User: The target is a GSKIP domain-containing protein, with this sequence: MEVDFQPEDSSSFKESIELGDVKDMRLEAEAVVSDVLFAVSEMYVSHSLDSALDVAYINVETRESNRYCLELTEAGLRVVGYGFDQVNEDLSTPYHETVYSLLDTLSPGYRQAFGNALLQRLERLKQTGH

The starting minibinder, 74 residues long, is: SPGYTPEEKSRIREAIQEVRSQFLKEIEGASPEAKREALERNFEMLSRRIERILGEPLTEEEKRAIREHLEALQ

Where do they meet?

Reply: Mainly along a target helix whose F114, L118, L119 and L122 form a hydrophobic strip, bordered by the charged R121, E123 and K126. The site extends to the target's Y100 and D104 and a loop carrying E97. The binder presents its first and third helices and several loops. All structures and binding changes here come from computed predictions of each variant's interface, and none is measured.

User: The binder's S1 touches target H130, and its Y4 lies against target L119, L122, E123 and K126. With S1G/Y4L, is binding tightened or loosened?

Reply: Loosened, by the look of the prediction. L4 touches only E123 and loses the hydrogen bonds Y4 makes to L122 and E123, while G1 just grazes target Q127. Losing the ring is a plausible cause, though the two mutations are not separated.

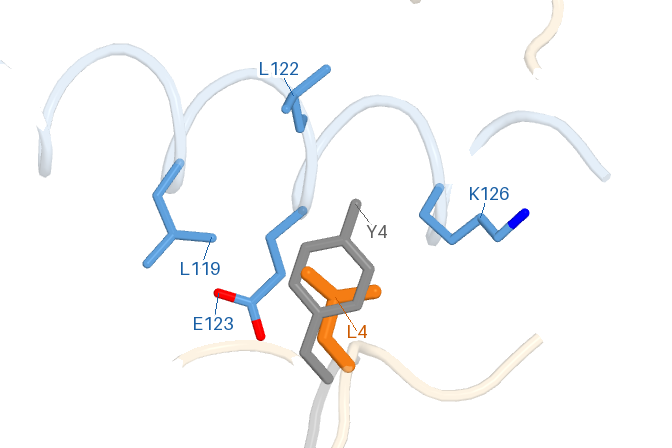
Y4L beside target L119, L122, E123 and K126, with the old side chain gray, the new one orange and target residues blue. In every panel, a dashed line is a polar contact in that particular model; the description keeps to bonds found in a majority of the models.

User: Binder E56 forms a salt bridge with target K126, which Y4 also touches. How does Y4P/E56R alter recognition of the target?

Reply: Predicted recognition worsens. P4 hardly reaches target E123, and R56 puts a positive charge near K126. Both lost packing and repulsion could contribute.

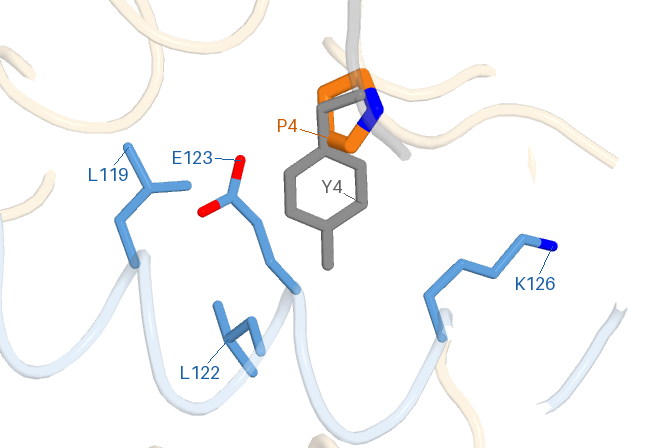
Y4P with target L119, L122, E123 and K126.

User: M45, in the binder's second helix, has no lasting target contact. Does M45E lose or gain affinity?

Reply: Neither gain nor loss is predicted. E45 has no lasting contact either, which probably explains why the added charge matters so little. The starting sequence remains the working design.

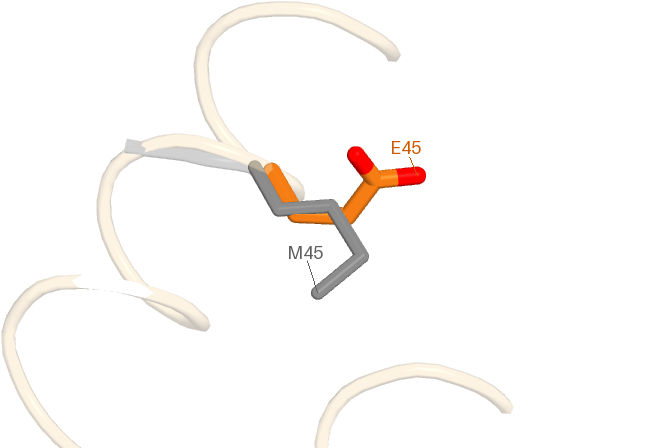
M45E, with no target residue near enough to be drawn.

User: Binder E68 forms a salt bridge with target R121, and the terminal Q74 brushes target T98 and Y100. Would you expect E68Q/Q74W to help engagement?

Reply: No, it is expected to hinder it. Q68 hydrogen-bonds to R121 but gives up the charge pairing. W74 still only brushes the same residues, so its large ring seems to offer little in return.

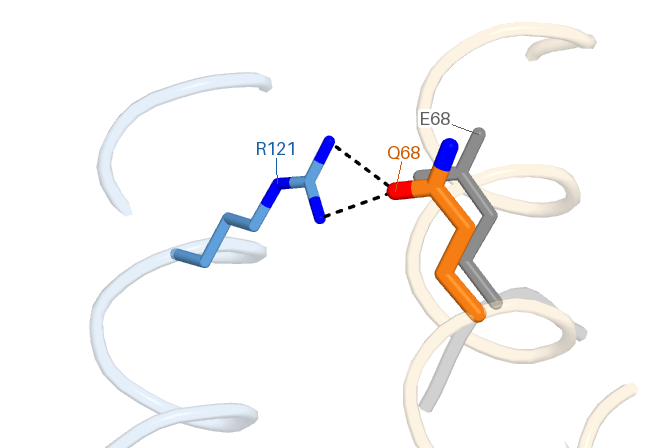
E68Q with target R121.

User: Binder P2 skims target K126 and Q127, while L24 in the first helix rests against target Y100 and D104. Does P2K/L24P tighten or loosen binding?

Reply: It loosens it in the model. K2 stays peripheral, P24 has no stable target contact, and the binder's K9, Q17 and S21 lose contacts too. Proline lacks the backbone NH needed for helical hydrogen bonding, so it may disturb this helix.

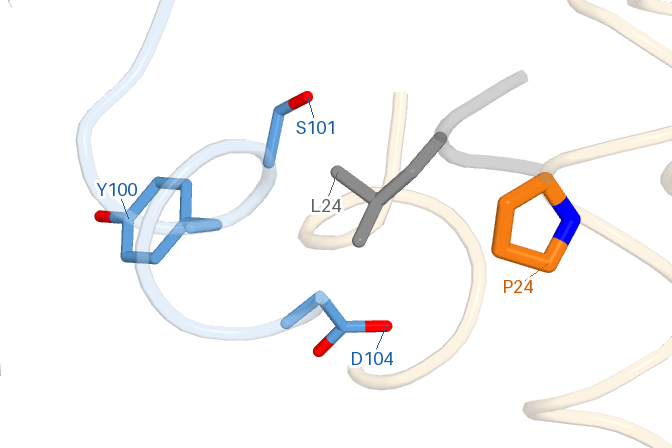
L24P with target Y100, S101 and D104.

User: I66, in the binder's third helix, sits against target L122. What does I66K do to recognition?

Reply: Recognition is predicted to worsen. K66 still reaches L122, but a charged side chain probably suits this hydrophobic surface poorly. Farther away, binder S21 loses its hydrogen bond to target D104.

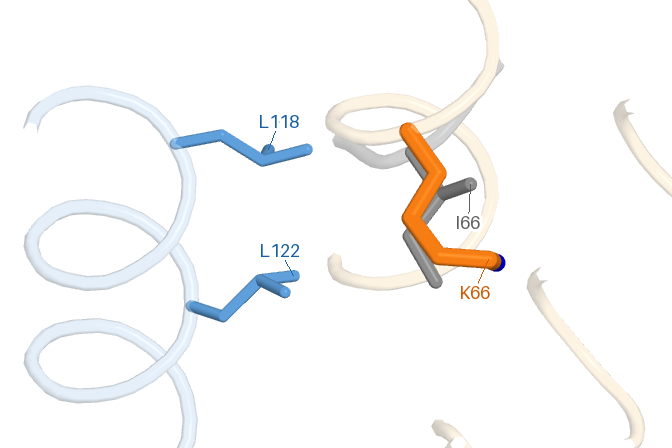
I66K with target L118 and L122.

User: Binder H69 contacts target F114 and L118, and Y4 covers the patch around target L122. Does Y4L/H69F lose or gain affinity against the working design?

Reply: It loses predicted affinity. F69 keeps the histidine's partners, whereas L4 again retains only target E123, and binder I66 loses L122. The same losses accompany S1G/Y4L, which points toward the shared Y4L.

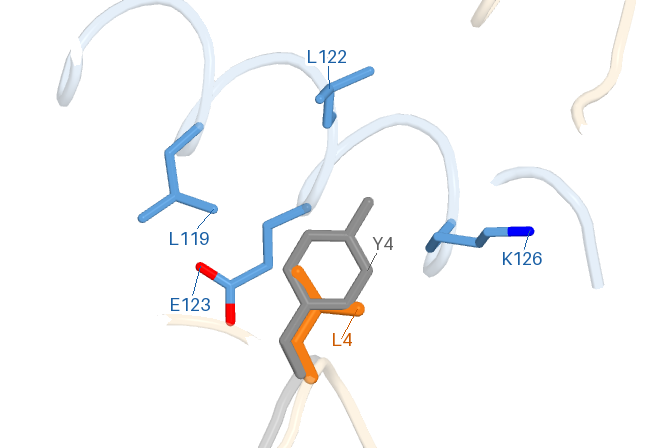
Y4L with target L119, L122, E123 and K126.

User: L46, in the binder's second helix, only just reaches target L118. Should L46F help the binder engage?

Reply: No, the prediction is for poorer engagement. F46 does settle against L118, so the contacts don't explain the result. An added contact need not make a better interface.

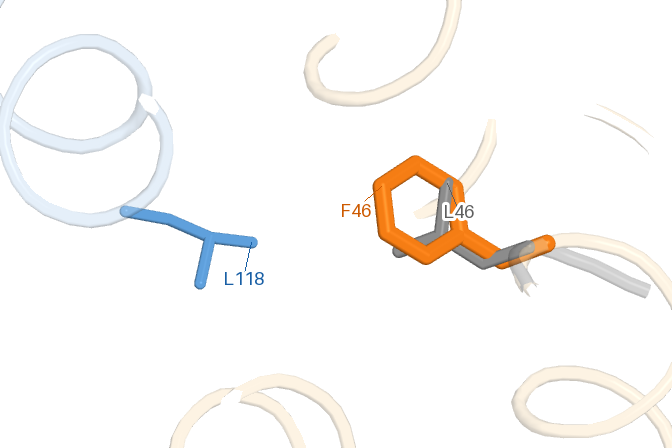
L46F with target L118.

User: Binder I12 lies against target L119, and H69 against target F114 and L118. With I12K/H69Y, is binding tighter or looser?

Reply: Looser, as modelled. Both new residues keep those partners, but other contacts go, including binder Y4's backbone hydrogen bond to target E123. Placing lysine against a leucine may be costly, though Y69 could share the blame.

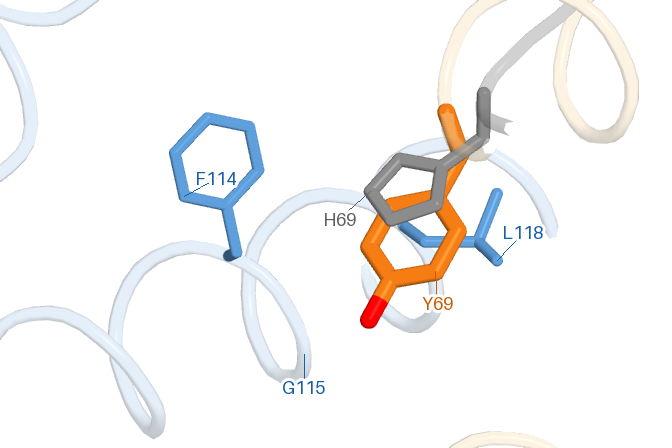
H69Y with target F114, G115 and L118.

User: Binder K9 touches target L119 and forms a salt bridge with E123. How does K9R alter recognition?

Reply: Predicted recognition is essentially unchanged. R9 preserves both interactions, suggesting that either long, positive side chain serves here. The working design keeps K9.

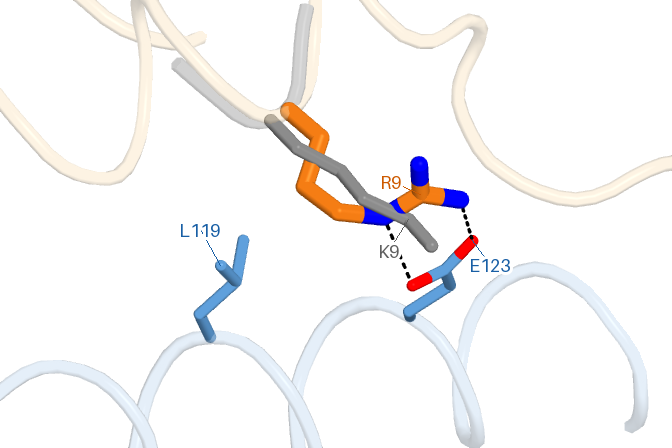
K9R with target L119 and E123.

User: At the end of the binder's third helix, A72's backbone hydrogen-bonds to target Y100, and L73 contacts Y100 and F114. Does A72V/L73Q lose or gain affinity?

Reply: It gains predicted affinity and becomes the working design. V72 trades the hydrogen bond for contact with F114, while Q73 still lies against both rings. Valine may add hydrophobic coverage, and glutamine may suit a partly exposed helix end, but neither can be credited alone.

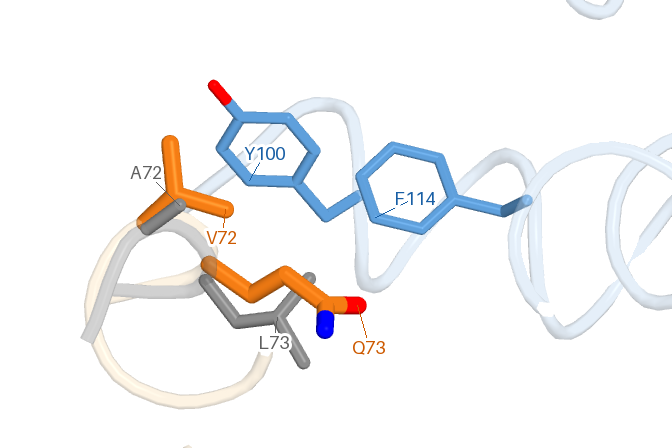
A72V/L73Q with target Y100 and F114.

User: Binder E62 leans on target L122 and L125. Would you expect E62A to help engagement?

Reply: No, modelled engagement seems unaffected, so E62 stays. A62 scarcely reaches those leucines, but the binder's T59 and E61 pick up contacts with target H130, which may offset the loss.

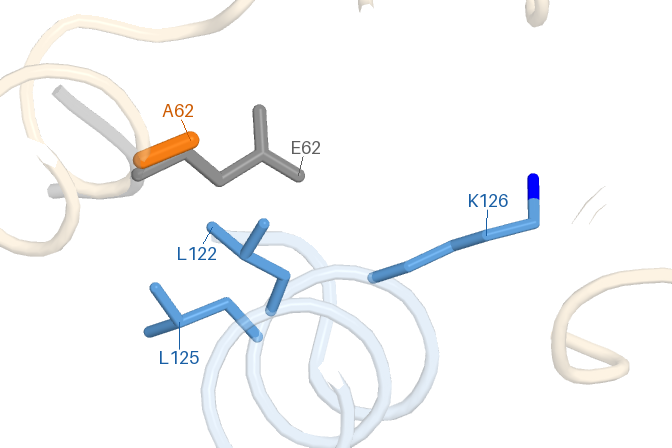
E62A with target L122, L125 and K126.

User: Binder R20 forms a salt bridge with target D104 and touches F114, while its neighbour S21 now only grazes D104. Does R20M/S21L tighten or loosen binding?

Reply: The prediction points to looser binding. M20 keeps F114 without the salt bridge, and L21 makes little contact. Although the binder's third helix gains contacts, its E28 loses a hydrogen bond to target E97. Two hydrophobic side chains may be poor neighbours for the acidic D104.

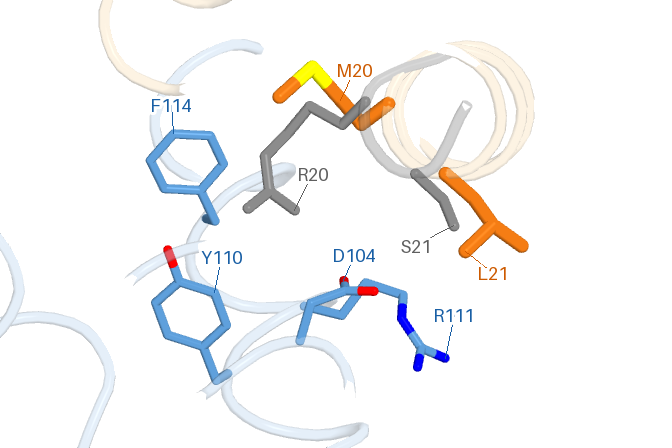
R20M/S21L with target D104, Y110, R111 and F114.

User: In the working design, loop residue E28 touches target H96 and E97 and hydrogen-bonds to S101 and E97's backbone. With binder S21 still near target D104, how does S21L/E28Q alter recognition?

Reply: Computed recognition worsens. Q28 removes a like-charge pairing with E97, but loses the hydrogen bonds and merely skims target Y95, H96 and S101. Those bonds may outweigh the repulsion. L21, which only brushes the target, is also a suspect.

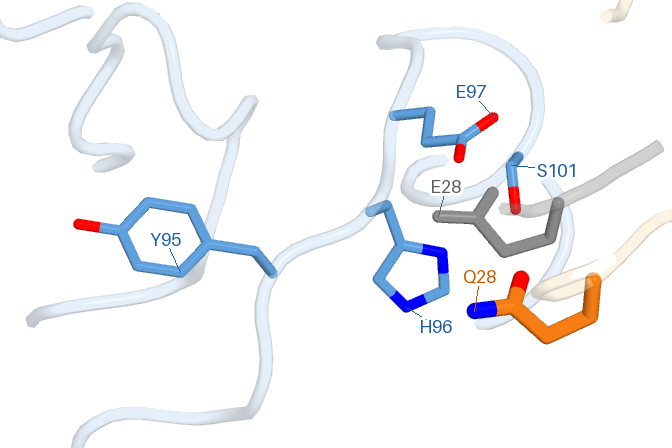
E28Q with target Y95, H96, E97 and S101.

User: Binder K35 and E56 form salt bridges with target E97 and K126, respectively. Is affinity lost or gained with K35N/E56Q?

Reply: Predicted affinity is lost. N35 has no lasting target contact, and Q56 hardly meets K126. Charge pairing at the edges of the site appears useful, though the share of each bridge is unknown.

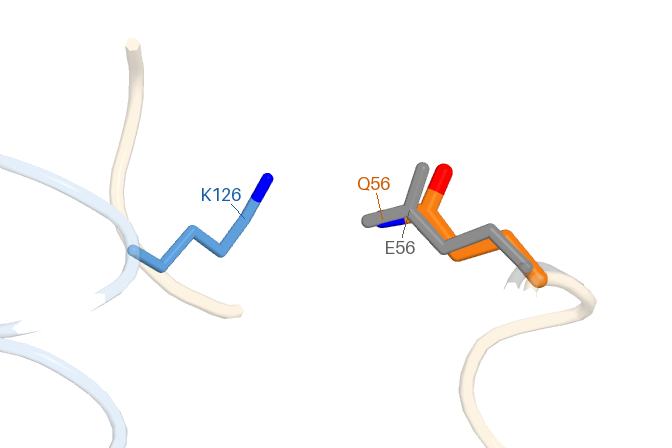
E56Q with target K126.

User: Binder E62 rests on target L122 and L125, and Q74 lightly touches target T98. Should E62S/Q74L help engagement?

Reply: Yes, it is expected to help, and both mutations join the working design. S62 only grazes target L122, L125 and H130, L74 stays marginal at T98, and binder V72 loses its contact with target F114. These contacts leave the gain unexplained.

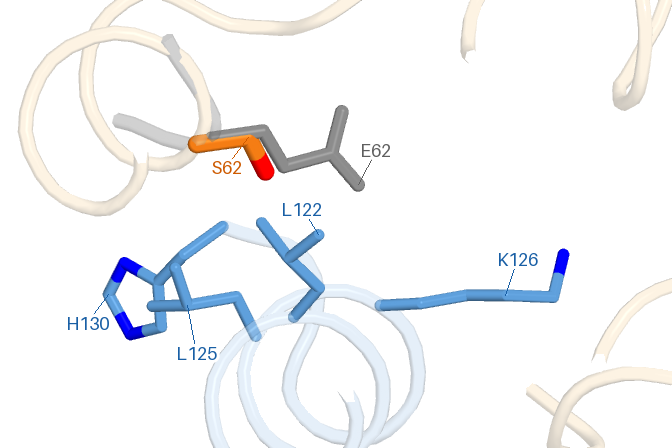
E62S with target L122, L125, K126 and H130.

User: Binder R20 still pairs with target D104 and lies against F114. With R20Q, is binding tightened or loosened?

Reply: Tightened, going by the prediction, so R20Q is carried forward. Q20 gives up the salt bridge but keeps F114. Meanwhile binder Q17 meets target R111, S21 hydrogen-bonds to D104, and L24 meets target Y100. A shorter, polar side chain may let the first helix seat better. R20M/S21L also removes the bridge, so its setback may instead reflect methionine or the loss of serine.

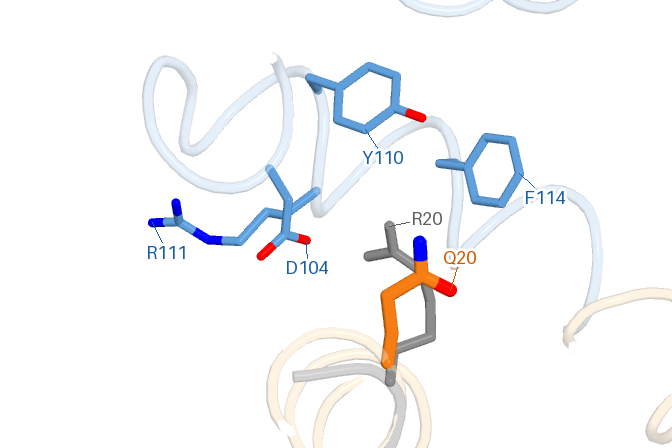
R20Q with target D104, Y110, R111 and F114.

User: Binder H69 sits against target F114 and L118. How does H69F alone alter recognition?

Reply: Predicted recognition is about the same, and H69 stays. F69 keeps both partners and adds target G115, so either ring seems adequate. This supports Y4L as the problem in Y4L/H69F, although the surrounding sequence differs.

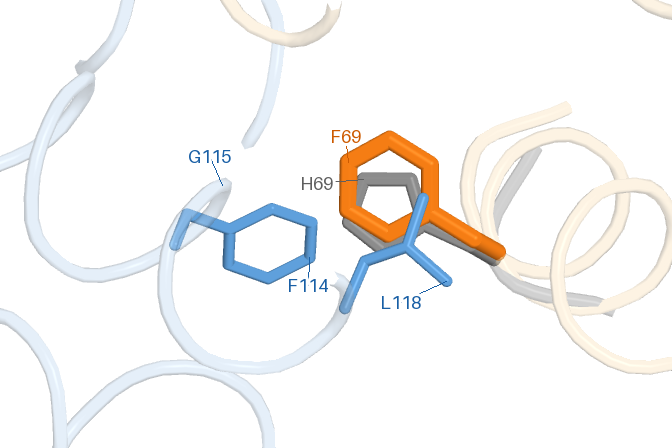
H69F with target F114, G115 and L118.

User: Which design is best overall?

Reply: The one carrying R20Q/E62S/A72V/L73Q/Q74L: SPGYTPEEKSRIREAIQEVQSQFLKEIEGASPEAKREALERNFEMLSRRIERILGEPLTEESKRAIREHLEVQL

It is predicted to bind far better than the starting design, and its interface is modelled with confidence.

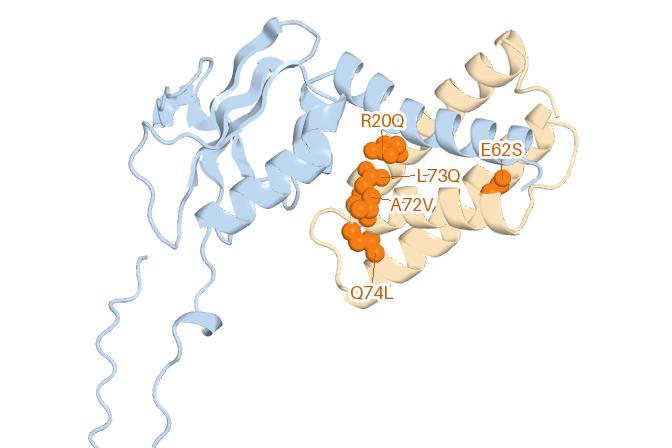
The whole final complex, with the target pale blue, the binder pale orange and side chains that differ from the start as orange spheres.

User: What does this target want from a binder?

Reply: The predictions favor hydrophobic cover for the target's leucine strip, supplied by binder I12, I16 and I66, with tyrosine at position 4 both packing and hydrogen-bonding around target L122 and E123. Target F114 is met by a ring at binder position 69, histidine or phenylalanine, and by Q20 and Q73. Binder L24 and Q73 cover target Y100.

Around that core, they favor complementary charges: lysine or arginine at binder position 9 for target E123, K35 for target E97, and E68 for target R121. Binder E56 and the hydrogen bonds of S21 and E28 also look worth keeping. Yet not every salt bridge is needed, since neutral glutamine outperforms arginine at position 20. That is the only gain traced to a single mutation, and A72V/L73Q and E62S/Q74L are supported only as pairs.

The predictions argue against lysine at binder position 66 and phenylalanine at 46. With less certainty, because these come in paired mutations, they also disfavor replacing Y4, lysine at 12, leucine at 21, proline at 24, and neutralising the charged residues at the rim of the site.